Scientist: Which surface does this nanobody cover on its target, a probable adenine phosphoribosyltransferase from Dictyostelium discoideum? Both chains are numbered sequentially, with no antibody scheme.

Target: MQESKYQELQKQAEKSVKESMTLFQDWPNKGVGFQDISNLFLCYDKFSDVLDYYEHRFSDVDLVVGLEARGFILGTAFAQRMKLPMMMIRKKGKLPGPCFRESYKKEYGTDEFEVQEKALSKVVVKPSKKYHVLIMDDILAPGGTMAASIELTKKVLINNGIKDFKISTSLISSIKVLNGKEKIYEKYNDVSVDIIIEM

Starting binder: QVQLQESGGGLVQPGGSLRLSCAASGFLFERKLMSWVRQAPGKGLEVVSDISGSTGKTYYADSVRGRFTISRDNAKNTLYLQMNSLKPEDTAVYYCAKLASYTEKIEFEYRGPGTQVTVSS

Predicted complex (target, then binder):
């Protein structure tokens, strides 16, 4: 019964995402298929459907991590729904103070993500529980940005004295042909990947 | 220290009513999706109802929809289940719970010791 209810929440979130998605061919470059989820943010009912699903799927999360830039929108909305702290991971050069950095490949060269070394200095940790972190972004492509973000998250957790943790990741959509989900599972035995629609 | 304590169970005739309460302490109750989970004799766990801390949205198993009502009082850190039109198949131990997962496998993060509800003539 609860499995059927969870499946109904999942299907509703999938429907709401599909109804909100616009596909743009050849943007920003020729050969690229851009999956635009901007309309999800314009419709509070459809966005709420996604957050209701996440509330059930990720009901035991202690920290939300949002990736620049649309991961900030998703991460902030979910963190506020659940009354959780949210940590930002940004592209290089966007954060003050000492940062951890991780490189990743993209279509045209390499780039870096960063997070402040002291990002979690104000976060209270309950040492008797496995600390659960949810990393949120909009689209999983080859998985480089997510892999970099997993590494950065681990570094910040360890730097903050948190050694017993688990990491989940959530994305609205994926570019299935790029095998990002499979690459994450190949690299990490202990990280889950949740994707509402695989395209 | 997290505590969940159910009360209000007992023996009732078919068609009767019971109201379960659950006192919560030691965690941020108002922030959590809270659940009533039951286990009938010889059966697995079933999530009977959930209620969101943030939105107040309620969710029900098909087996109890229209008969049971979940509610919460965040100021008193208390969860409730009003059970009407009780049937013998509602006989179970009822747990107040914070679940770690709602997917294929029910996994408790916190739960109480449970309260027995028996529906019998």
């Amino acid at each position: 019964m609860q499995e059927s209810k969870y499946q109904e929440l999942q299907k509703q979130a999938e429907k709401s995402v599909k109804e909100s998605m616009t596909l743009f061919q050849d943007w920003p470059n020729k050969g690229v298929g851009f999956q635009d989820i901007s309309n999800l943010f314009l419709c509070y009912d459809k966005f709420s459907d996604v957050l209701d699903y996440y509330e059930h799927r990720f009901s035991d999360v202690d920290l939300v991590v949002g990736l620049e830039a649309r991961g900030f929108i998703l991460g902030t909305a979910f963190a506020q729904r659940m009354k959780l702290p949210m940590m930002m991971i940004r592209k290089k050069g966007k954060l003050p103070g000492p940062c951890f950095r991780e490189s990743y490949k993209k279509e045209y060269g390499t780039d870096e993500f960063e997070v402040q070394e002291k990002a979690l200095s104000k976060v209270v940790v309950k040492p008797s529980k496995k600390y659960h972190v949810l990393i949120m972004d909009d689209i999983l492509a080859p998985g480089g940005t997510m892999a970099a973000s997993i590494e950065l998250t681990k570094k910040v957790l360890i730097n903050n004295g948190i050694k017993d943790f688990k990491i989940s990741t959530s994305l609205i959509s994926s570019i299935k042909v790029l095998n990002g989900k499979e690459k994450i599972y190949e690299k990490y035995n202990d990280v889950s990947v949740d994707i509402i629609i695989e395209m | 220290q997290v505590q969940l304590q159910e009360s209000g169970g007992g023996l009732v005739q078919p068609g009767g009513s019971l109201r379960l309460s659950c006192a919560a302490s030691g965690f941020l109750f108002e922030r959590k999706l809270m659940s009533w989970v039951r286990q009938a004799p010889g059966k697995g766990l079933e999530v009977v109802s959930d209620i969101s801390g943030s939105t107040g949205k309620t969710y029900y198993a098909d087996s109890v929809r229209g008969r049971f009502t979940i509610s919460r009082d965040n100021a008193k850190n208390t969860l409730y289940l009003q059970m009407n039109s009780l049937k013998p198949e509602d006989t179970a131990v009822y747990y107040c719970a914070k679940l770690a997962s709602y997917t294929e496998k029910i996994e408790f993060e916190y739960r109480g010791p449970g309260t027995q509800v028996t529906v019998s003539s």

Colleague: It covers a largely helical, polar patch. The target's helices supply K5, Y6, L9, D52, E55, H56, R57 and R81, and its loops add S59, D60, K83 and K129. All structures and outcomes here are computed rather than measured, so real binding may differ.

Scientist: Call the best design so far the parent sequence. What does Y59->R do? This CDR2 tyrosine rests against the target's K5, L9 and H56.

Colleague: It is predicted to be strongly deleterious, leaving no reliable binding pose. The ring probably suits the nonpolar parts of those side chains, whereas arginine brings a positive charge near target K5.

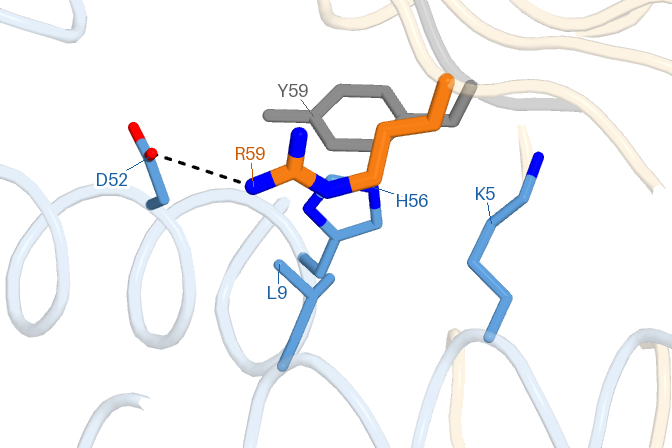
Binder mutation Y59->R, with the old side chain gray, the new one orange, and target residues K5, L9, D52 and H56 blue. These views use one predicted model apiece and draw its polar contacts as dashes; the text goes by what most predictions agree on, which may be fewer bonds.

Scientist: In CDR3, the binder's Y102 lies against target H56. What about Y102->R?

Colleague: That is predicted to be beneficial, and the variant becomes the parent sequence. R102 contacts target Y6 and H56, and its backbone hydrogen-bonds to H56 and R57. Binder S101 gains hydrogen bonds to target D60, while binder A100 loses its contact there. The benefit may come from a better seated loop backbone.

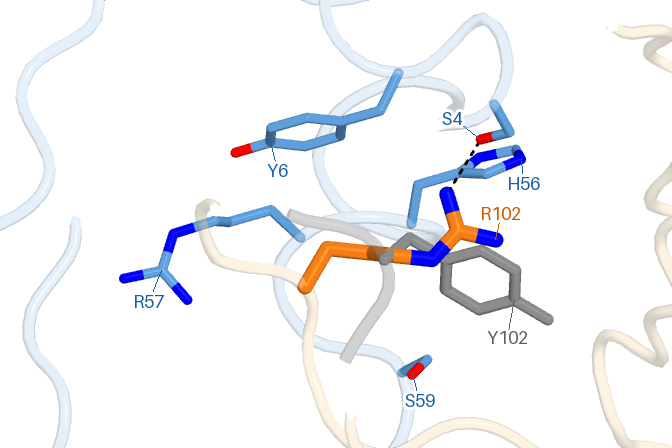
Y102->R with target S4, Y6, H56, R57 and S59.

Scientist: And L99->D, where the CDR3 backbone hydrogen-bonds to target S59?

Colleague: The prediction is strongly deleterious, with no dependable pose. Although that bond uses the backbone, the side chain seems to matter: aspartate may be repelled by nearby target D60.

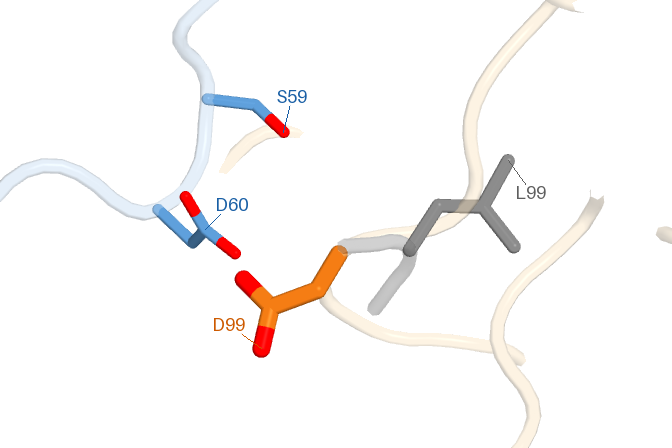
L99->D laid onto the parent sequence's pose, beside target S59 and D60.

Scientist: S52 in CDR2 hydrogen-bonds to target E55. How does S52->N fare?

Colleague: It is predicted to be strongly deleterious, and the binder's placement becomes uncertain. Asparagine can also donate hydrogen bonds, but it may be too long for the spacing that serine's hydroxyl fits.

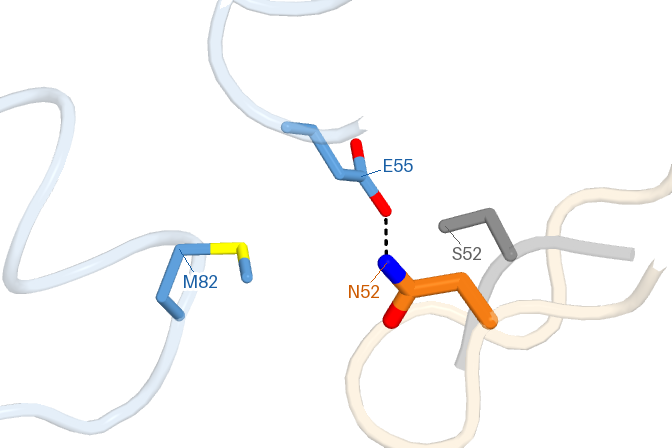
S52->N near target E55 and M82.

Scientist: What happens with K98->Q? That CDR3 lysine hydrogen-bonds to the backbone of target S59.

Colleague: A strongly deleterious effect is predicted, without a convincing complex. Glutamine is shorter and uncharged, so it may lose both the reach to S59 and an attraction to target D60.

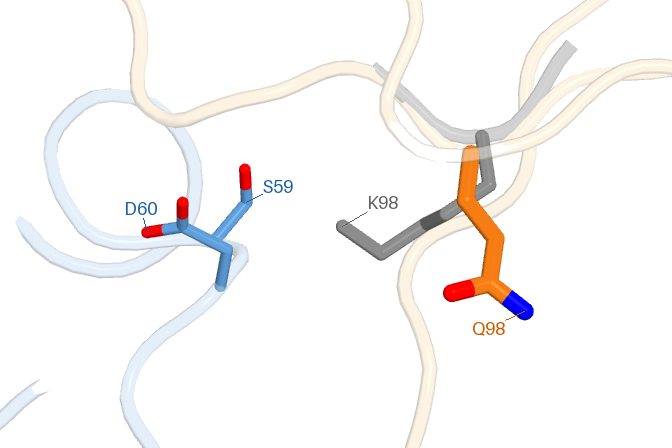
K98->Q beside target S59 and D60.

Scientist: Consider R102->W. The binder's arginine contacts target Y6 and H56, with backbone bonds to H56 and R57.

Colleague: This variant is predicted to be strongly deleterious. No trustworthy pose emerges, perhaps because the bulky, rigid indole keeps the loop from lying close enough for those backbone bonds.

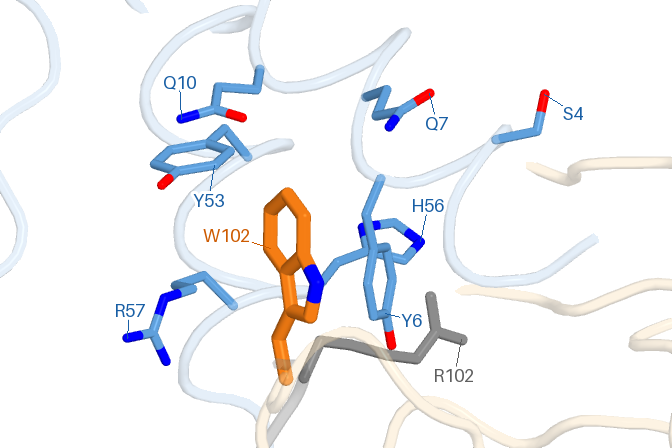
R102->W among target residues including Y6, Y53, H56 and R57.

Scientist: S54 in CDR2 sits against target R81. What does S54->Y give?

Colleague: It is expected to be strongly deleterious, with no settled pose. Tyrosine can stack on arginine in general, but this spot may only have room for a small residue.

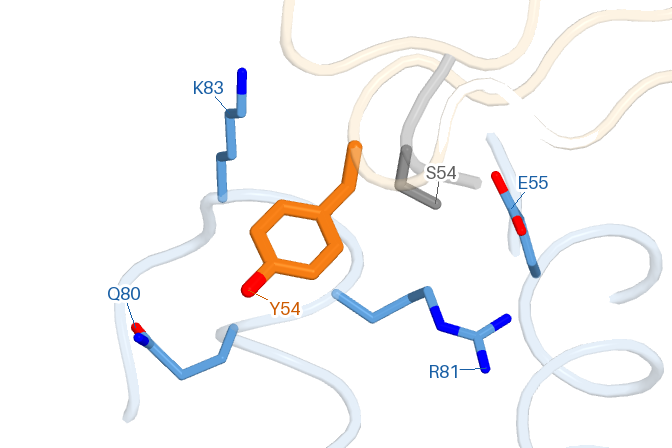
S54->Y with target E55, Q80, R81 and K83.

Scientist: How about L99->N, at the binder leucine whose backbone bonds to target S59?

Colleague: That is predicted to be strongly deleterious, and the pose is unreliable. Asparagine is uncharged, so repulsion alone cannot explain both replacements. More likely, leucine's hydrophobic bulk helps hold CDR3 in shape.

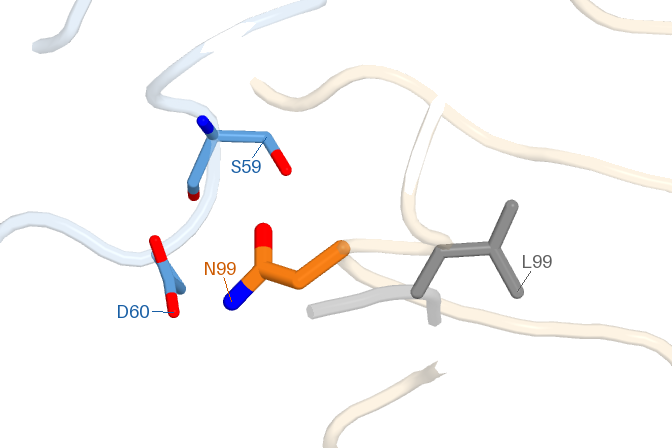
L99->N next to target S59 and D60.

Scientist: E109 in CDR3 forms a salt bridge with target K129, but also lies near the negative target D60. What about E109->K?

Colleague: Reversing the charge is predicted to be strongly deleterious, leaving no credible docking. Any attraction to D60 is probably outweighed by losing the bridge and facing K129 with another positive charge.

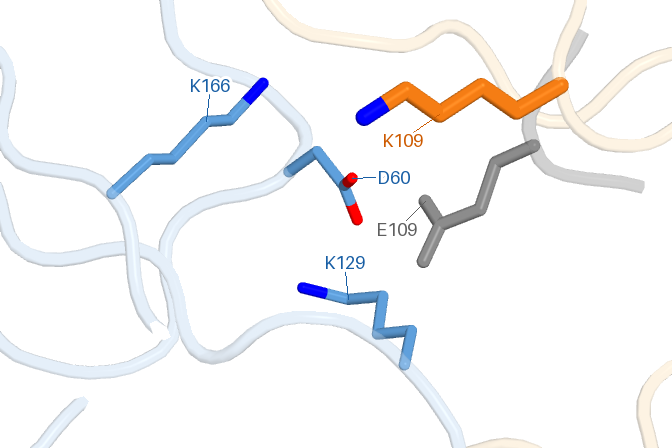
E109->K with target D60, K129 and K166.

Scientist: And D50->S? This CDR2 aspartate only grazes target H56.

Colleague: It is predicted to be neutral, and the parent sequence keeps D50. Serine grazes H56 too, while binder R102 loses its backbone bond to that histidine. Such a marginal contact apparently doesn't need the charge.

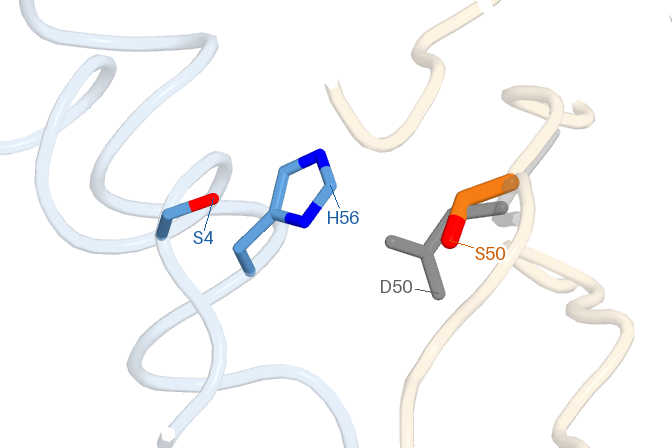
D50->S near target S4 and H56.

Scientist: What does E109->S do, given that the binder's glutamate pairs with target K129 close to target D60?

Colleague: The predicted effect is strongly deleterious, with no well-defined pose. Serine adds no positive charge, so the loss of the salt bridge is the simplest explanation for both variants here.

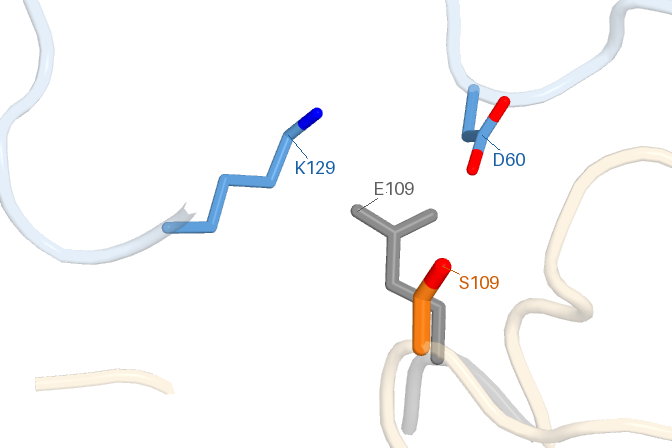
E109->S beside target D60 and K129.

Scientist: I106 in CDR3 lightly brushes target M1, Q2 and E3. How does I106->K turn out?

Colleague: It is predicted to be strongly deleterious, and the binder cannot be placed reliably. Those faint contacts don't explain it. Isoleucine might support the loop's own fold.

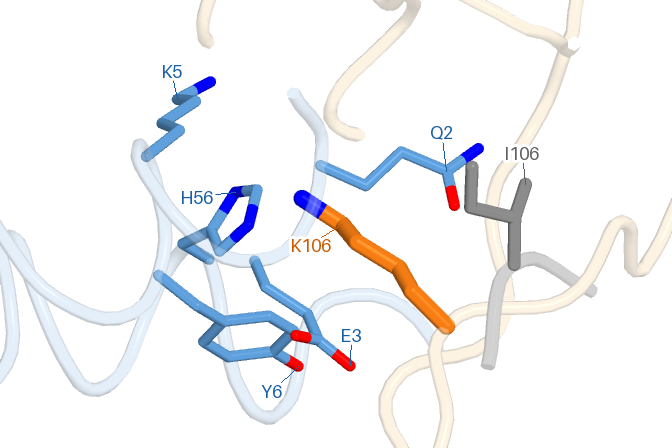
I106->K with target Q2, E3, K5, Y6 and H56.

Scientist: What about R102->L, replacing the binder arginine that lies on target Y6 and H56 and bonds through its backbone to H56 and R57?

Colleague: Leucine is predicted to be strongly deleterious, giving no dependable complex. As with tryptophan, hydrophobic bulk seems a poor substitute for a long, flexible side chain with a charged tip.

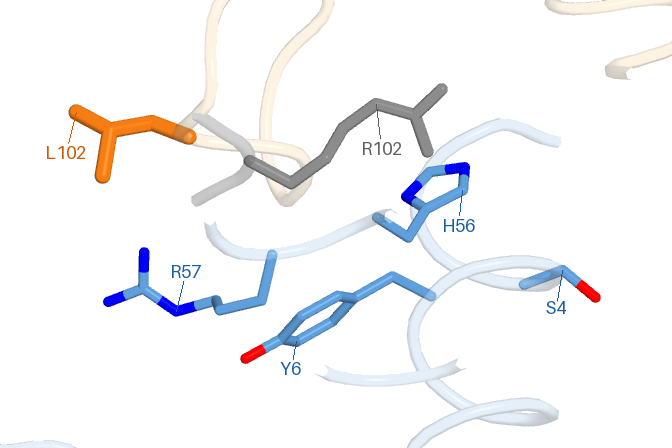
R102->L beside target S4, Y6, H56 and R57.

Scientist: S101 in CDR3 hydrogen-bonds to the backbone of target S59, and to target D60 through both side chain and backbone. What follows from S101->G?

Colleague: It is predicted to be beneficial and joins R102 in the parent sequence. Glycine keeps the backbone bond to D60. Binder R102 gains a backbone bond to target Y6, and binder Y59 regains contact with target K5. Lost along with the serine's other bonds are binder D62's salt bridge to K5 and binder A100's backbone bond to S59. Glycine's flexibility may let the loop settle well enough to outweigh those losses.

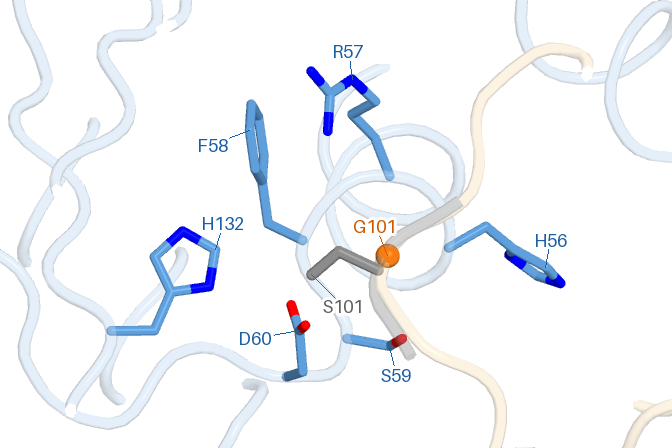
S101->G with target H56, R57, F58, S59, D60 and H132.

Scientist: And T103->G? That CDR3 threonine now makes only glancing contact with target Y6 and R57.

Colleague: This mutation is predicted to be strongly deleterious. G103 just skims Y6, binder G101's backbone bond shifts from target D60 to S59, and binder R102 loses its backbone bond to R57. Threonine's branched side chain may restrain the loop and keep its neighbours aligned.

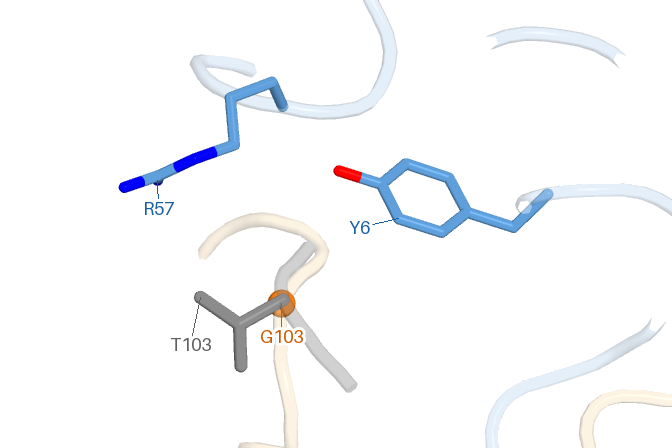
T103->G near target Y6 and R57.

Scientist: Binder R102 now contacts target Y6 and H56, with backbone bonds to both and to R57. What does R102->Y do?

Colleague: Restoring tyrosine is predicted to be strongly deleterious. There is no reliable pose, although the starting design has one with tyrosine beside S101. With glycine next door, the loop may depend more heavily on arginine.

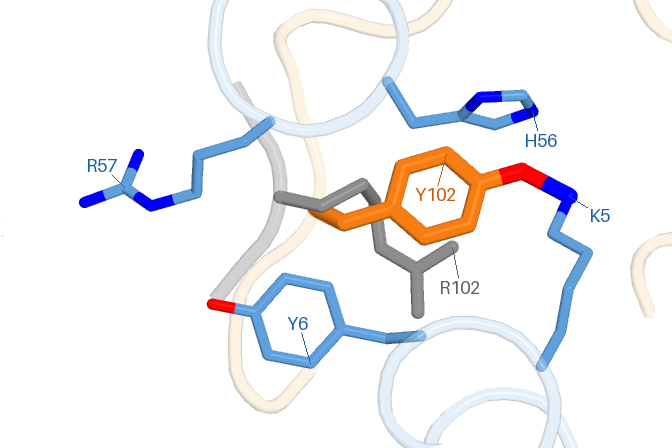
R102->Y with target K5, Y6, H56 and R57.

Scientist: L28 in CDR1 has no consistent contact with the target. What about L28->D?

Colleague: The change is predicted to be beneficial and enters the parent sequence. Aspartate makes no lasting contact either, and binder R31 loses its hydrogen bond to the backbone of target K83. The contacts don't explain the gain.

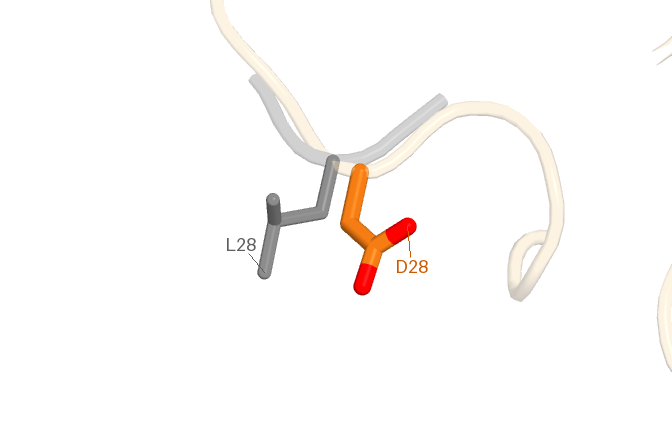
L28->D, with no target residue close enough to be drawn.

Scientist: Which design comes out best overall?

Colleague: The one carrying L28->D/S101->G/Y102->R. Together these mutations are predicted to be strongly beneficial relative to the start, though confidence in the modelled interface is only moderate.

Final binder: QVQLQESGGGLVQPGGSLRLSCAASGFDFERKLMSWVRQAPGKGLEVVSDISGSTGKTYYADSVRGRFTISRDNAKNTLYLQMNSLKPEDTAVYYCAKLAGRTEKIEFEYRGPGTQVTVSS

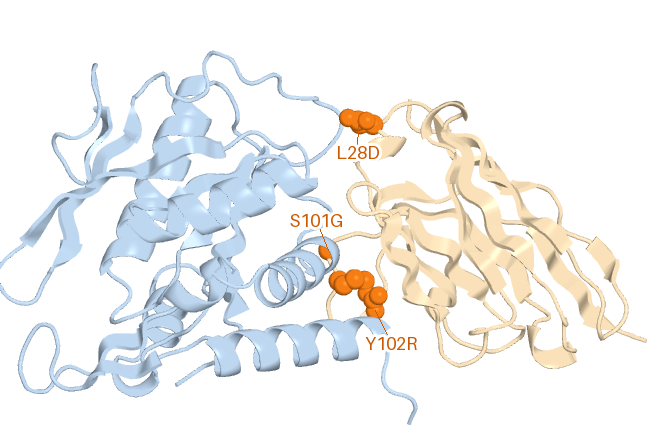
The whole final complex, with the target pale blue, the binder pale orange and the side chains that differ from the start as orange spheres.

Scientist: So what does this target want from a binder?

Colleague: The predictions favor a CDR3 whose backbone can hydrogen-bond to target Y6 and the stretch from H56 to D60. On the binder, that goes with glycine at 101 and arginine at 102, while L99, T103 and I106 are best kept, possibly for loop shape. They also favor lysine at 98 reaching target S59, and glutamate at 109 pairing with target K129. In CDR2, the preference is for small serines at 52 and 54, facing target E55 and R81, and tyrosine at 59 against target K5, L9 and H56. Binder position 50 tolerates serine, and aspartate is favored at 28 for unclear reasons.

The predictions argue against enlarging the serines at 52 and 54, removing the charges at 98 or 109, putting arginine at 59, or placing aromatic or hydrophobic residues at 102. They also disfavor polar replacements at 99 or 106 and glycine at 103, even though those side chains make little direct contact with the target.